Sequence variants of a minibinder against ribosomal protein bL25

The target is large ribosomal subunit protein bL25 from Borreliella burgdorferi.

Target sequence: MENSRVLSCQYRSSFGSSNARRIRAKSEIPAVVYGQGKDVSHLRIKSSEFNKKFAKFTDNTVLILDDGKLERCVFVKDAAENIASKLIYHIDFYEVDRNVELEKYVPIKLIGASIGVKEGGILTVLKEQVKVRSLPLDLPEFIELDLTPVNKGDSVLLKDLVLPSNVRLAENDENLEVVIIK

Starting binder sequence: SKEELIEEARELLEEIRDYAERYGLKYRPYEFDENGLPYGFVIYKSEDPRRARRLEEMMEEALEVIKRIREQ

Folding the sequences together gives this model.
């Protein structure tokens, strides 16, 4: 497991606004973990570590919480941000079983200088995201679609998408069009 | 002249933006040339096909002008 996806944490037994204020004064973020039918766990994490590793988290960001004894595989469910300071002051984590495959929609990111577009084509995006199936830690943040080889008059189908290792399509009809160049 | 074509292209691009905003159509320019003008556009699927088609026609007009600029 790469350390870039591991976030150190400590459990906390005190709650409430004054406790949260003391945690933030120590440059930590109060957090909770829920899911998997378990009781809510209350945590604190170092703000610097979260910002360094997960500043650009998304709905598809999966990480490992590590308290020194037990690892928990989680999504970043929500993060509360102070509007004025832009500091994250609370995080909700949602726990998943790292050994159980899940299905999730991931965005499709268009890349490359399309030959068809340089010829004056118009790209019509019919699907902005694709449903995939993988283990949580194999879930991509997005799927890249390289438009460089795509010509005017062509289309790209779901089955034509290049997926990372251990990720497969979970769509009912893989022949659906993703992008058309007219 | 090249400068006249660039002005025409900018006017057409502004019309495209205004039309898309008026009718809630989602689009973006795709890839920019050395003059800062788009090679093409991305249009996202819309529930208003008549207005989406009109937007495409406006884009085709703009791209023809921009193509002429590149051929200068």
């Amino acid at each position: 497991m790469e350390n870039s996806r591991v976030l150190s944490c400590q459990y906390r037994s005190s709650f409430g606004s004054s406790n949260a204020r003391r945690i933030r004064a120590k440059s930590e973020i109060p957090a909770v973990v829920y899911g998997q039918g378990k009781d809510v766990s209350h945590l604190r994490i170092k703000s610097s570590e979260f910002n360094k590793k997960f500043a650009k988290f998304t709905d598809n960001t999966v990480l490992i919480l590590d308290d020194g004894k037990l690892e928990r595989c989680v999504f970043v469910k929500d993060a509360a941000e102070n509007i004025a300071s832009k500091l994250i002051y609370h995080i909700d984590f949602y726990e998943v079983d790292r050994n159980v495959e899940l299905e999730k929609y991931v965005p499709i990111k268009l890349i490359g200088a399309s030959i068809g577009v340089k010829e004056g084509g118009i790209l019509t995006v019919l699907k902005e995201q694709v449903k995939v199936r993988s283990l949580p830690l194999d879930l991509p943040e997005f799927i890249e679609l390289d438009l460089t080889p795509v010509n005017k008059g062509d289309s790209v189908l779901l089955k034509d998408l290049v997926l990372p290792s251990n990720v497969r399509l979970a769509e009912n009809d893989e022949n659906l069009e993703v992008v058309i160049i007219k | 002249s090249k400068e006249e074509l660039i002005e025409e292209a900018r006017e057409l691009l502004e019309e495209i933006r205004d039309y898309a905003e008026r009718y809630g159509l989602k689009y973006r320019p795709y890839e920019f040339d050395e003059n800062g003008l788009p090679y093409g556009f991305v249009i996202y699927k819309s529930e208003d096909p008549r207005r989406a088609r009109r937007l495409e026609e406006m884009m085709e007009e703009a791209l023809e002008v921009i193509k002429r600029i590149r051929e200068q």

All binding outcomes here are computed from the interfaces of predicted structures, so nothing is measured.

1. The binder mutation I43Q is predicted to be advantageous, and it becomes the running best. On the binder's second strand, I43 touches target I122 and forms backbone hydrogen bonds with target L123 and V125. Glutamine keeps all of this and adds a hydrogen bond to target T124, while binder F41 gains a backbone bond to target G121. An amide suits a threonine neighbour, but the benefit could also come from removing a β-branched side chain, which is bulky close to the backbone.

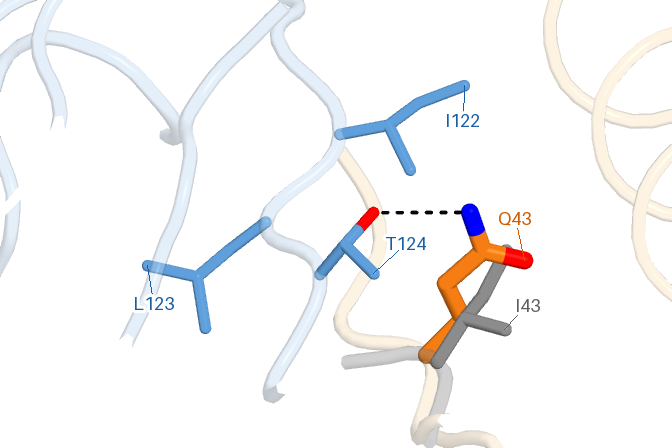
I43Q beside target I122, L123 and T124, with the old side chain in gray, the new one in orange and target residues in blue. Throughout, dashed lines are the polar contacts of just the one model drawn; the text counts only contacts that most of the models share.

2. Q43V with M59I is predicted to be damaging, so neither is kept. Valine preserves the strand pairing but cannot hydrogen-bond to target T124 through its side chain, and binder F41 loses its bond to target G121. On the binder's second helix, residue 59 touches target I122 either way. The return of β-branching at 43 is a plausible cause, although M59I may contribute.

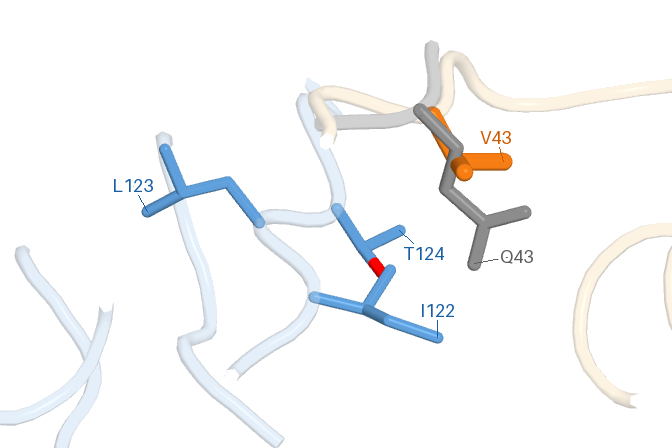
Q43V with target I122, L123 and T124.

3. L63S, on the binder's second helix, is predicted to be damaging and is dropped. Leucine rests against target I122, whereas serine makes no lasting target contact, and binder M59 loses hold of I122 too. A small polar side chain probably leaves this hydrophobic spot less well covered.

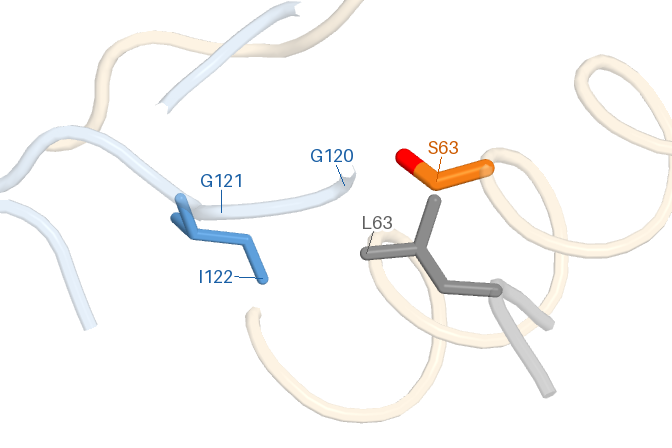
L63S with target G120, G121 and I122.

4. For F41T, on the binder's second strand, the predicted effect is severely damaging, and the running best stands. F41 bonds through its backbone to target G121 and L123, but the threonine variant cannot be placed reliably on the target. Threonine has the same backbone groups, so the large ring may be what supports the strand in a shape fit for pairing.

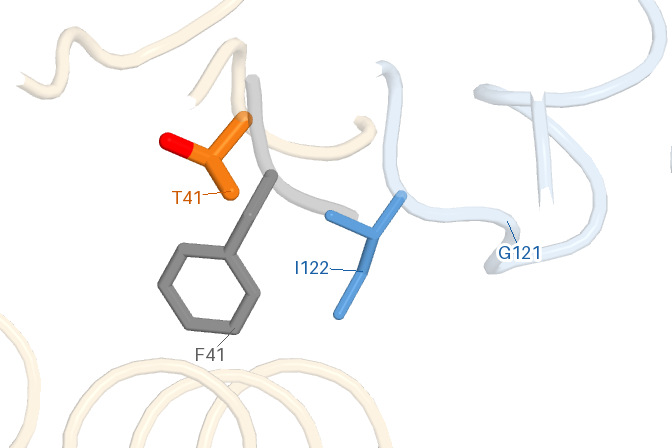
F41T with target G121 and I122.

5. V42T and K45F together are predicted to be severely damaging and are discarded. Binder residue 42 still touches target L123, and loop residue 45 keeps its backbone bond to target V125 and its contact with L126. Elsewhere, hydrogen bonds to target S114 and G121 disappear, as does binder Y39's contact with target K118. A hydroxyl beside a leucine, or the lost positive charge, might be costly, but the contacts do not explain so large a drop.

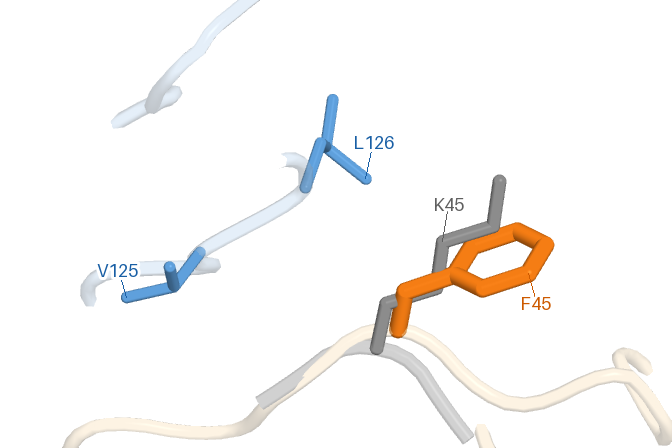
K45F with target V125 and L126.

6. The pair E31Y and V42Y is predicted to be tolerated, with no net change, and is not carried forward. On the binder's second strand, Y42 reaches beyond target L123 to V117 and L147. In the binder loop, Y31 gives up the salt bridge that E31 makes with target K118, and binder K26 also loses its bridge to target E128. Broader hydrophobic contact may be offsetting the lost charge pairs.

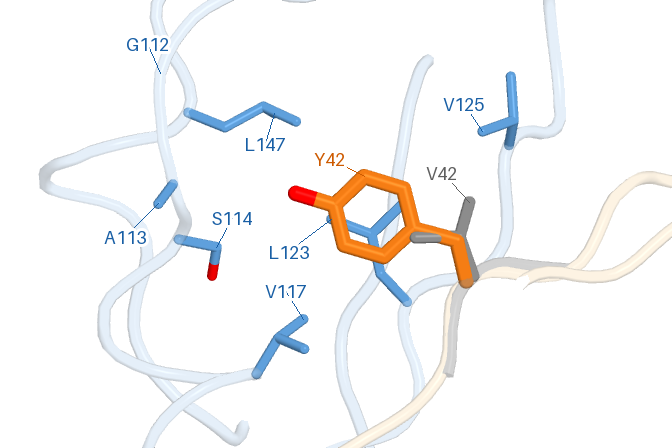
V42Y with nearby target residues, including V117, L123 and L147.

7. Combining F41H, Y44R and L63H is predicted to be severely damaging, and none is kept. In the running best, binder F41 pairs with the target backbone, Y44 lies against target V125 and E128, and L63 covers target I122. The variant has no dependable binding position, so its contacts cannot be interpreted. Making these side chains more polar probably hurts, in line with rounds 3 and 4, but their shares cannot be separated.

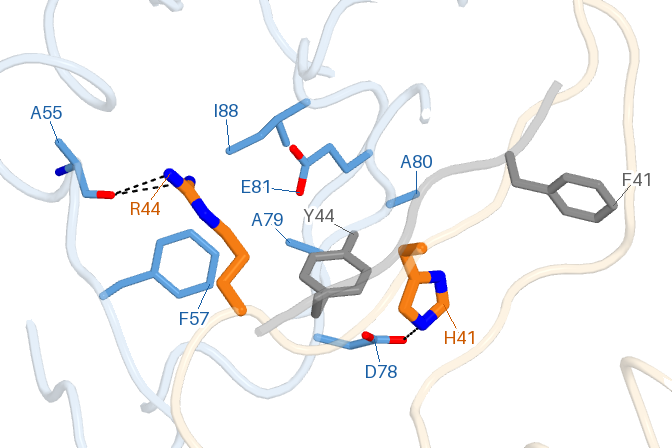
F41H and Y44R, with the old binder overlaid on the new pose, near target residues including F57, D78 and E81.

8. E60D, on the binder's second helix, is predicted to be severely damaging, so glutamate stays. E60 only grazes target I122, yet shortening it leaves the binder without a trustworthy placement. The contacts do not account for this. Aspartate favors helices less than glutamate does, so a disturbed helix is one possibility.

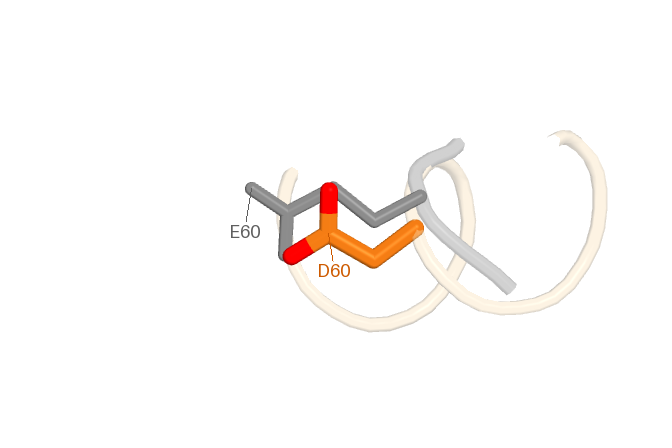
E60D, with the old binder overlaid on the new pose and no target residue near enough to draw.

9. This round brings K26N, Q43V and E60L, a set that is predicted to be damaging and is left behind. In a binder loop, neutral N26 loses the salt bridge to target E128. V43 touches target T124 without hydrogen-bonding to it, and L60 settles against target I122 while binder L63 loses that contact. Valine at 43 again accompanies a decline, though the missing salt bridge could matter as much.

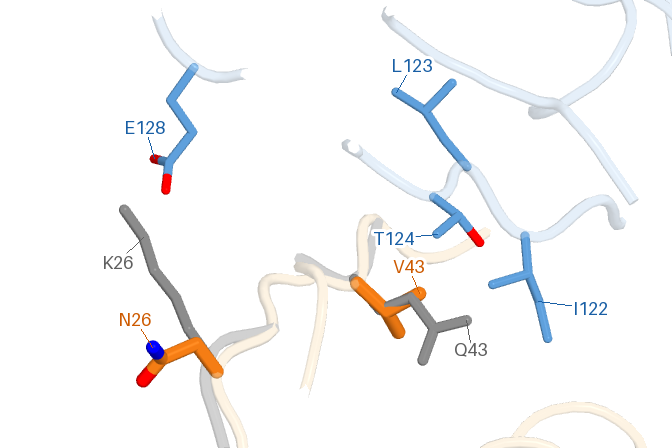
Q43V and K26N with target I122, L123, T124 and E128.

10. K26R plus Q43L is predicted to be tolerated, level with the running best, which stays. Arginine maintains the salt bridge to target E128. Leucine keeps the backbone bonds to target L123 and V125 but loses the contacts with I122 and T124. Unless R26 is compensating, the T124 hydrogen bond looks dispensable. Leucine branches farther from the backbone than isoleucine or valine, which fits the idea that shape matters at binder position 43.

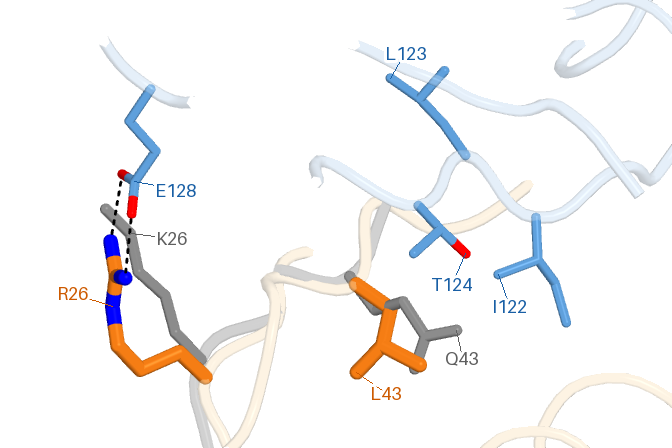
Q43L and K26R with target I122, L123, T124 and E128.

11. Together, Y30Q, Y39V and F41L are predicted to be damaging and are not retained. On the binder's first strand, residue 30 switches its hydrogen bond from the backbone of target S114 to that of G112. V39 still touches target K118 but lacks Y39's backbone bond to target G120, and L41 keeps the bond to target L123 while losing the one to G121. Pairing at this end of the second strand may be fraying, though no single mutation can be blamed.

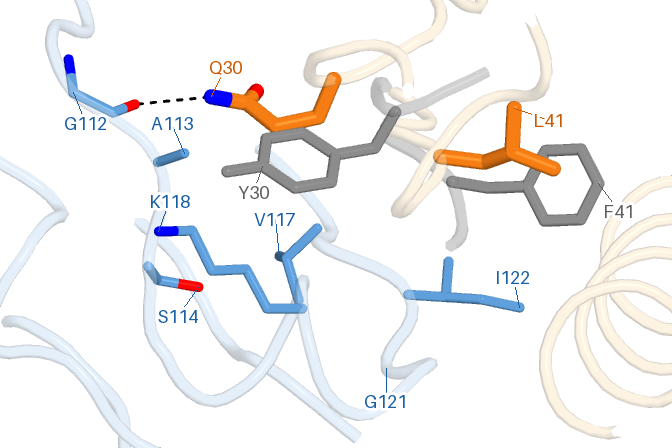
Y30Q and F41L with target residues including G112, S114, V117 and G121.

12. K26R with E31F is predicted to be slightly advantageous, and both enter the running best. R26 preserves the salt bridge to target E128, while F31 trades the bridge to target K118 for contact with target A113. A nonpolar ring may suit this target loop a little better than a charge does, but neither mutation is tested alone.

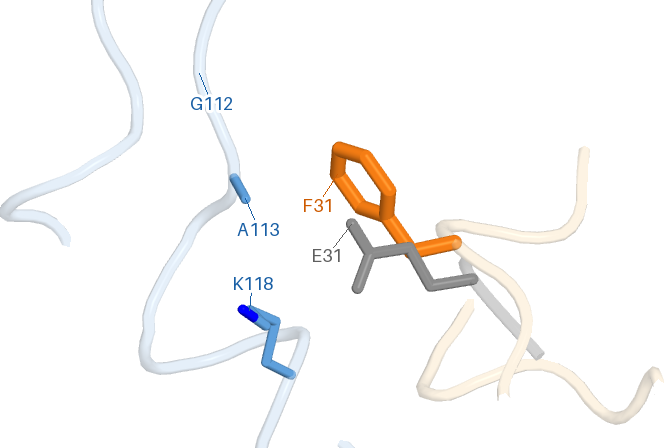
E31F with target G112, A113 and K118.

13. On its own, Y39K is predicted to be tolerated, making no real difference, and it is not adopted. Tyrosine leans on target K118 and bonds through its backbone to target G120, whereas lysine only brushes these residues and target V117. The tyrosine's contacts apparently add little in this background.

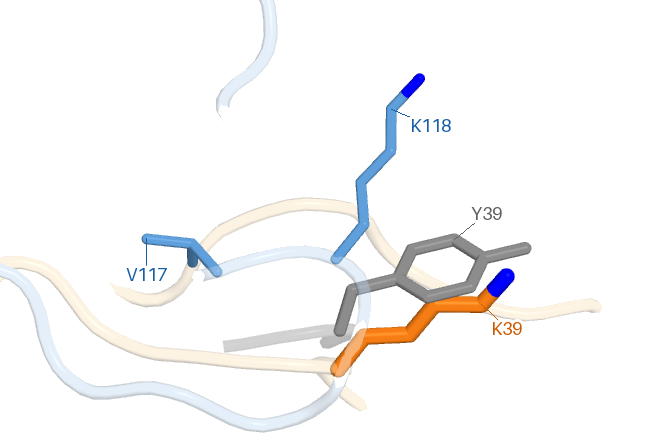
Y39K with target V117 and K118.

14. At the binder's N-terminus, S1G is predicted to be neutral, leaving the running best as it is. Neither serine nor glycine has a persistent target contact, which probably explains the result. Farther away, binder F31 picks up target G112, and binder Y39 loses its backbone bond to target G120.

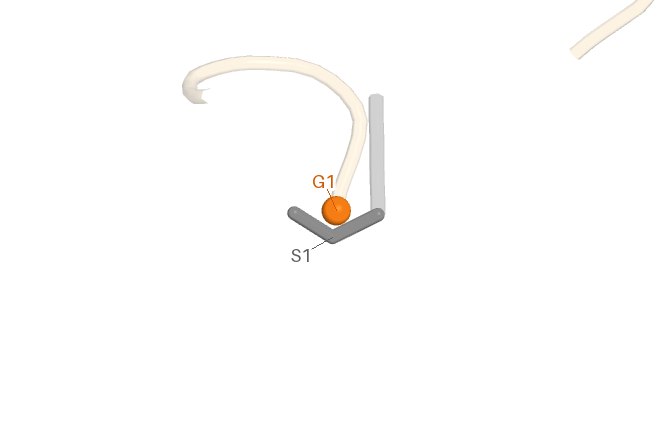
S1G, with no target residue near enough to draw.

15. The combination of S1G, Y30A and Y39K is predicted to be advantageous and becomes the running best. Y30 hydrogen-bonds to the backbone of target G112 and S114 and lies against A113 and V117, while alanine merely skims V117. Binder F31 now reaches target V117, K39 rests on target K118, and G1 stays free of the target. Since S1G and Y39K are each neutral alone, Y30A is the likeliest contributor, possibly in concert with them. Removing the tyrosine may give F31 room to settle.

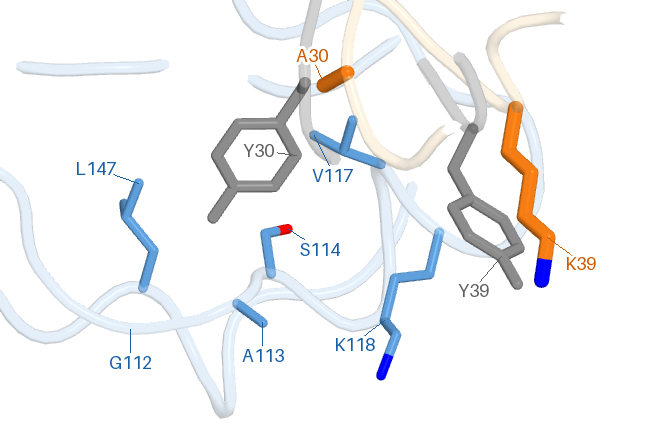
Y39K and Y30A with target residues including A113, S114, V117 and K118.

16. F31E, Q43L and R50E are predicted to be tolerated as a group, with no gain, so the running best holds. E31 keeps contact with target V117 and K118 but not A113. L43 again retains just the backbone pairing, and residue 50, on the binder's second helix, has no stable target contact with either charge. A ring at 31 therefore seems optional here.

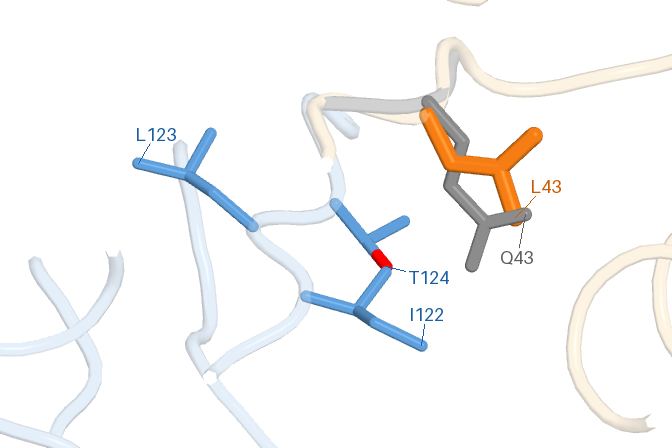
Q43L with target I122, L123 and T124.

17. With F41Y, Q43L and E60W, the change is predicted to be tolerated, about even with the running best, and is not carried forward. Y41 matches phenylalanine's backbone bonds to target G121 and L123 and its contact with I122. L43 lets go of target I122 and T124, while W60 lies against target I122 and K182, perhaps compensating. Tyrosine plausibly fits because it preserves the six-membered ring, and binder position 60 does not appear to need a negative charge.

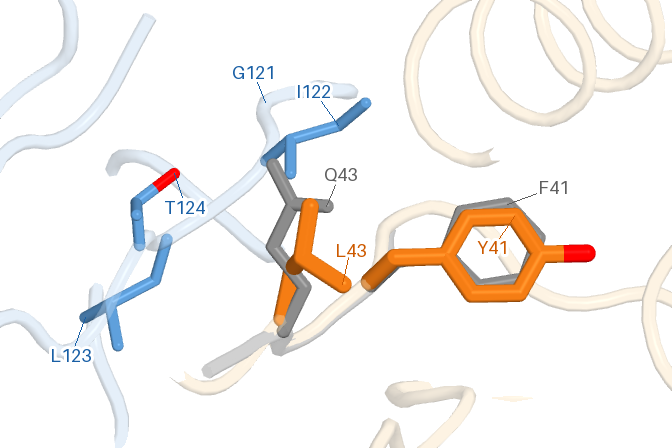
Q43L and F41Y with target G121, I122, L123 and T124.

The best design overall comes from round 15 and carries S1G, K26R, Y30A, E31F, Y39K and I43Q. It is predicted to bind far better than the starting design, with moderate confidence in the modelled interface.

Final binder sequence: GKEELIEEARELLEEIRDYAERYGLRYRPAFFDENGLPKGFVQYKSEDPRRARRLEEMMEEALEVIKRIREQ

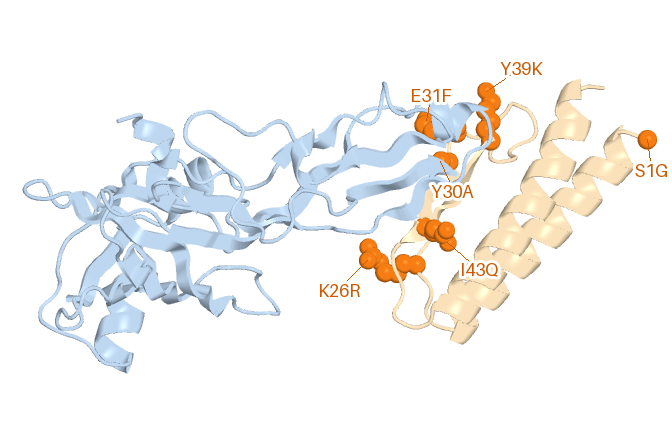
The whole final complex, with the target in pale blue, the binder in pale orange and side chains that differ from the start as orange spheres.

The predictions favor a binder that pairs a strand with the target backbone at G121, L123 and V125, using binder positions 41, 43 and 45. Along that strand, they favor phenylalanine or tyrosine at 41 and glutamine at 43, with leucine tolerated at 43 in combinations. Binder V42, Y44 and K45 cover target L123, V125 and L126, while the hydrophobic side chains of binder M59 and L63 meet target I122.

Around this core, the favored design pairs a positive residue at binder 26 with target E128, and binder E56 with target K182. It also has a small residue at binder 30, beside a side chain at 31 that can lie against target V117 and K118. Binder positions 1 and 39 appear more permissive.

The predictions argue most directly against threonine at binder 41, aspartate at 60 and serine at 63. On evidence from combined mutations only, they also discourage valine at 43, histidine or leucine at 41, loss of the charge at 26, and V42T together with K45F.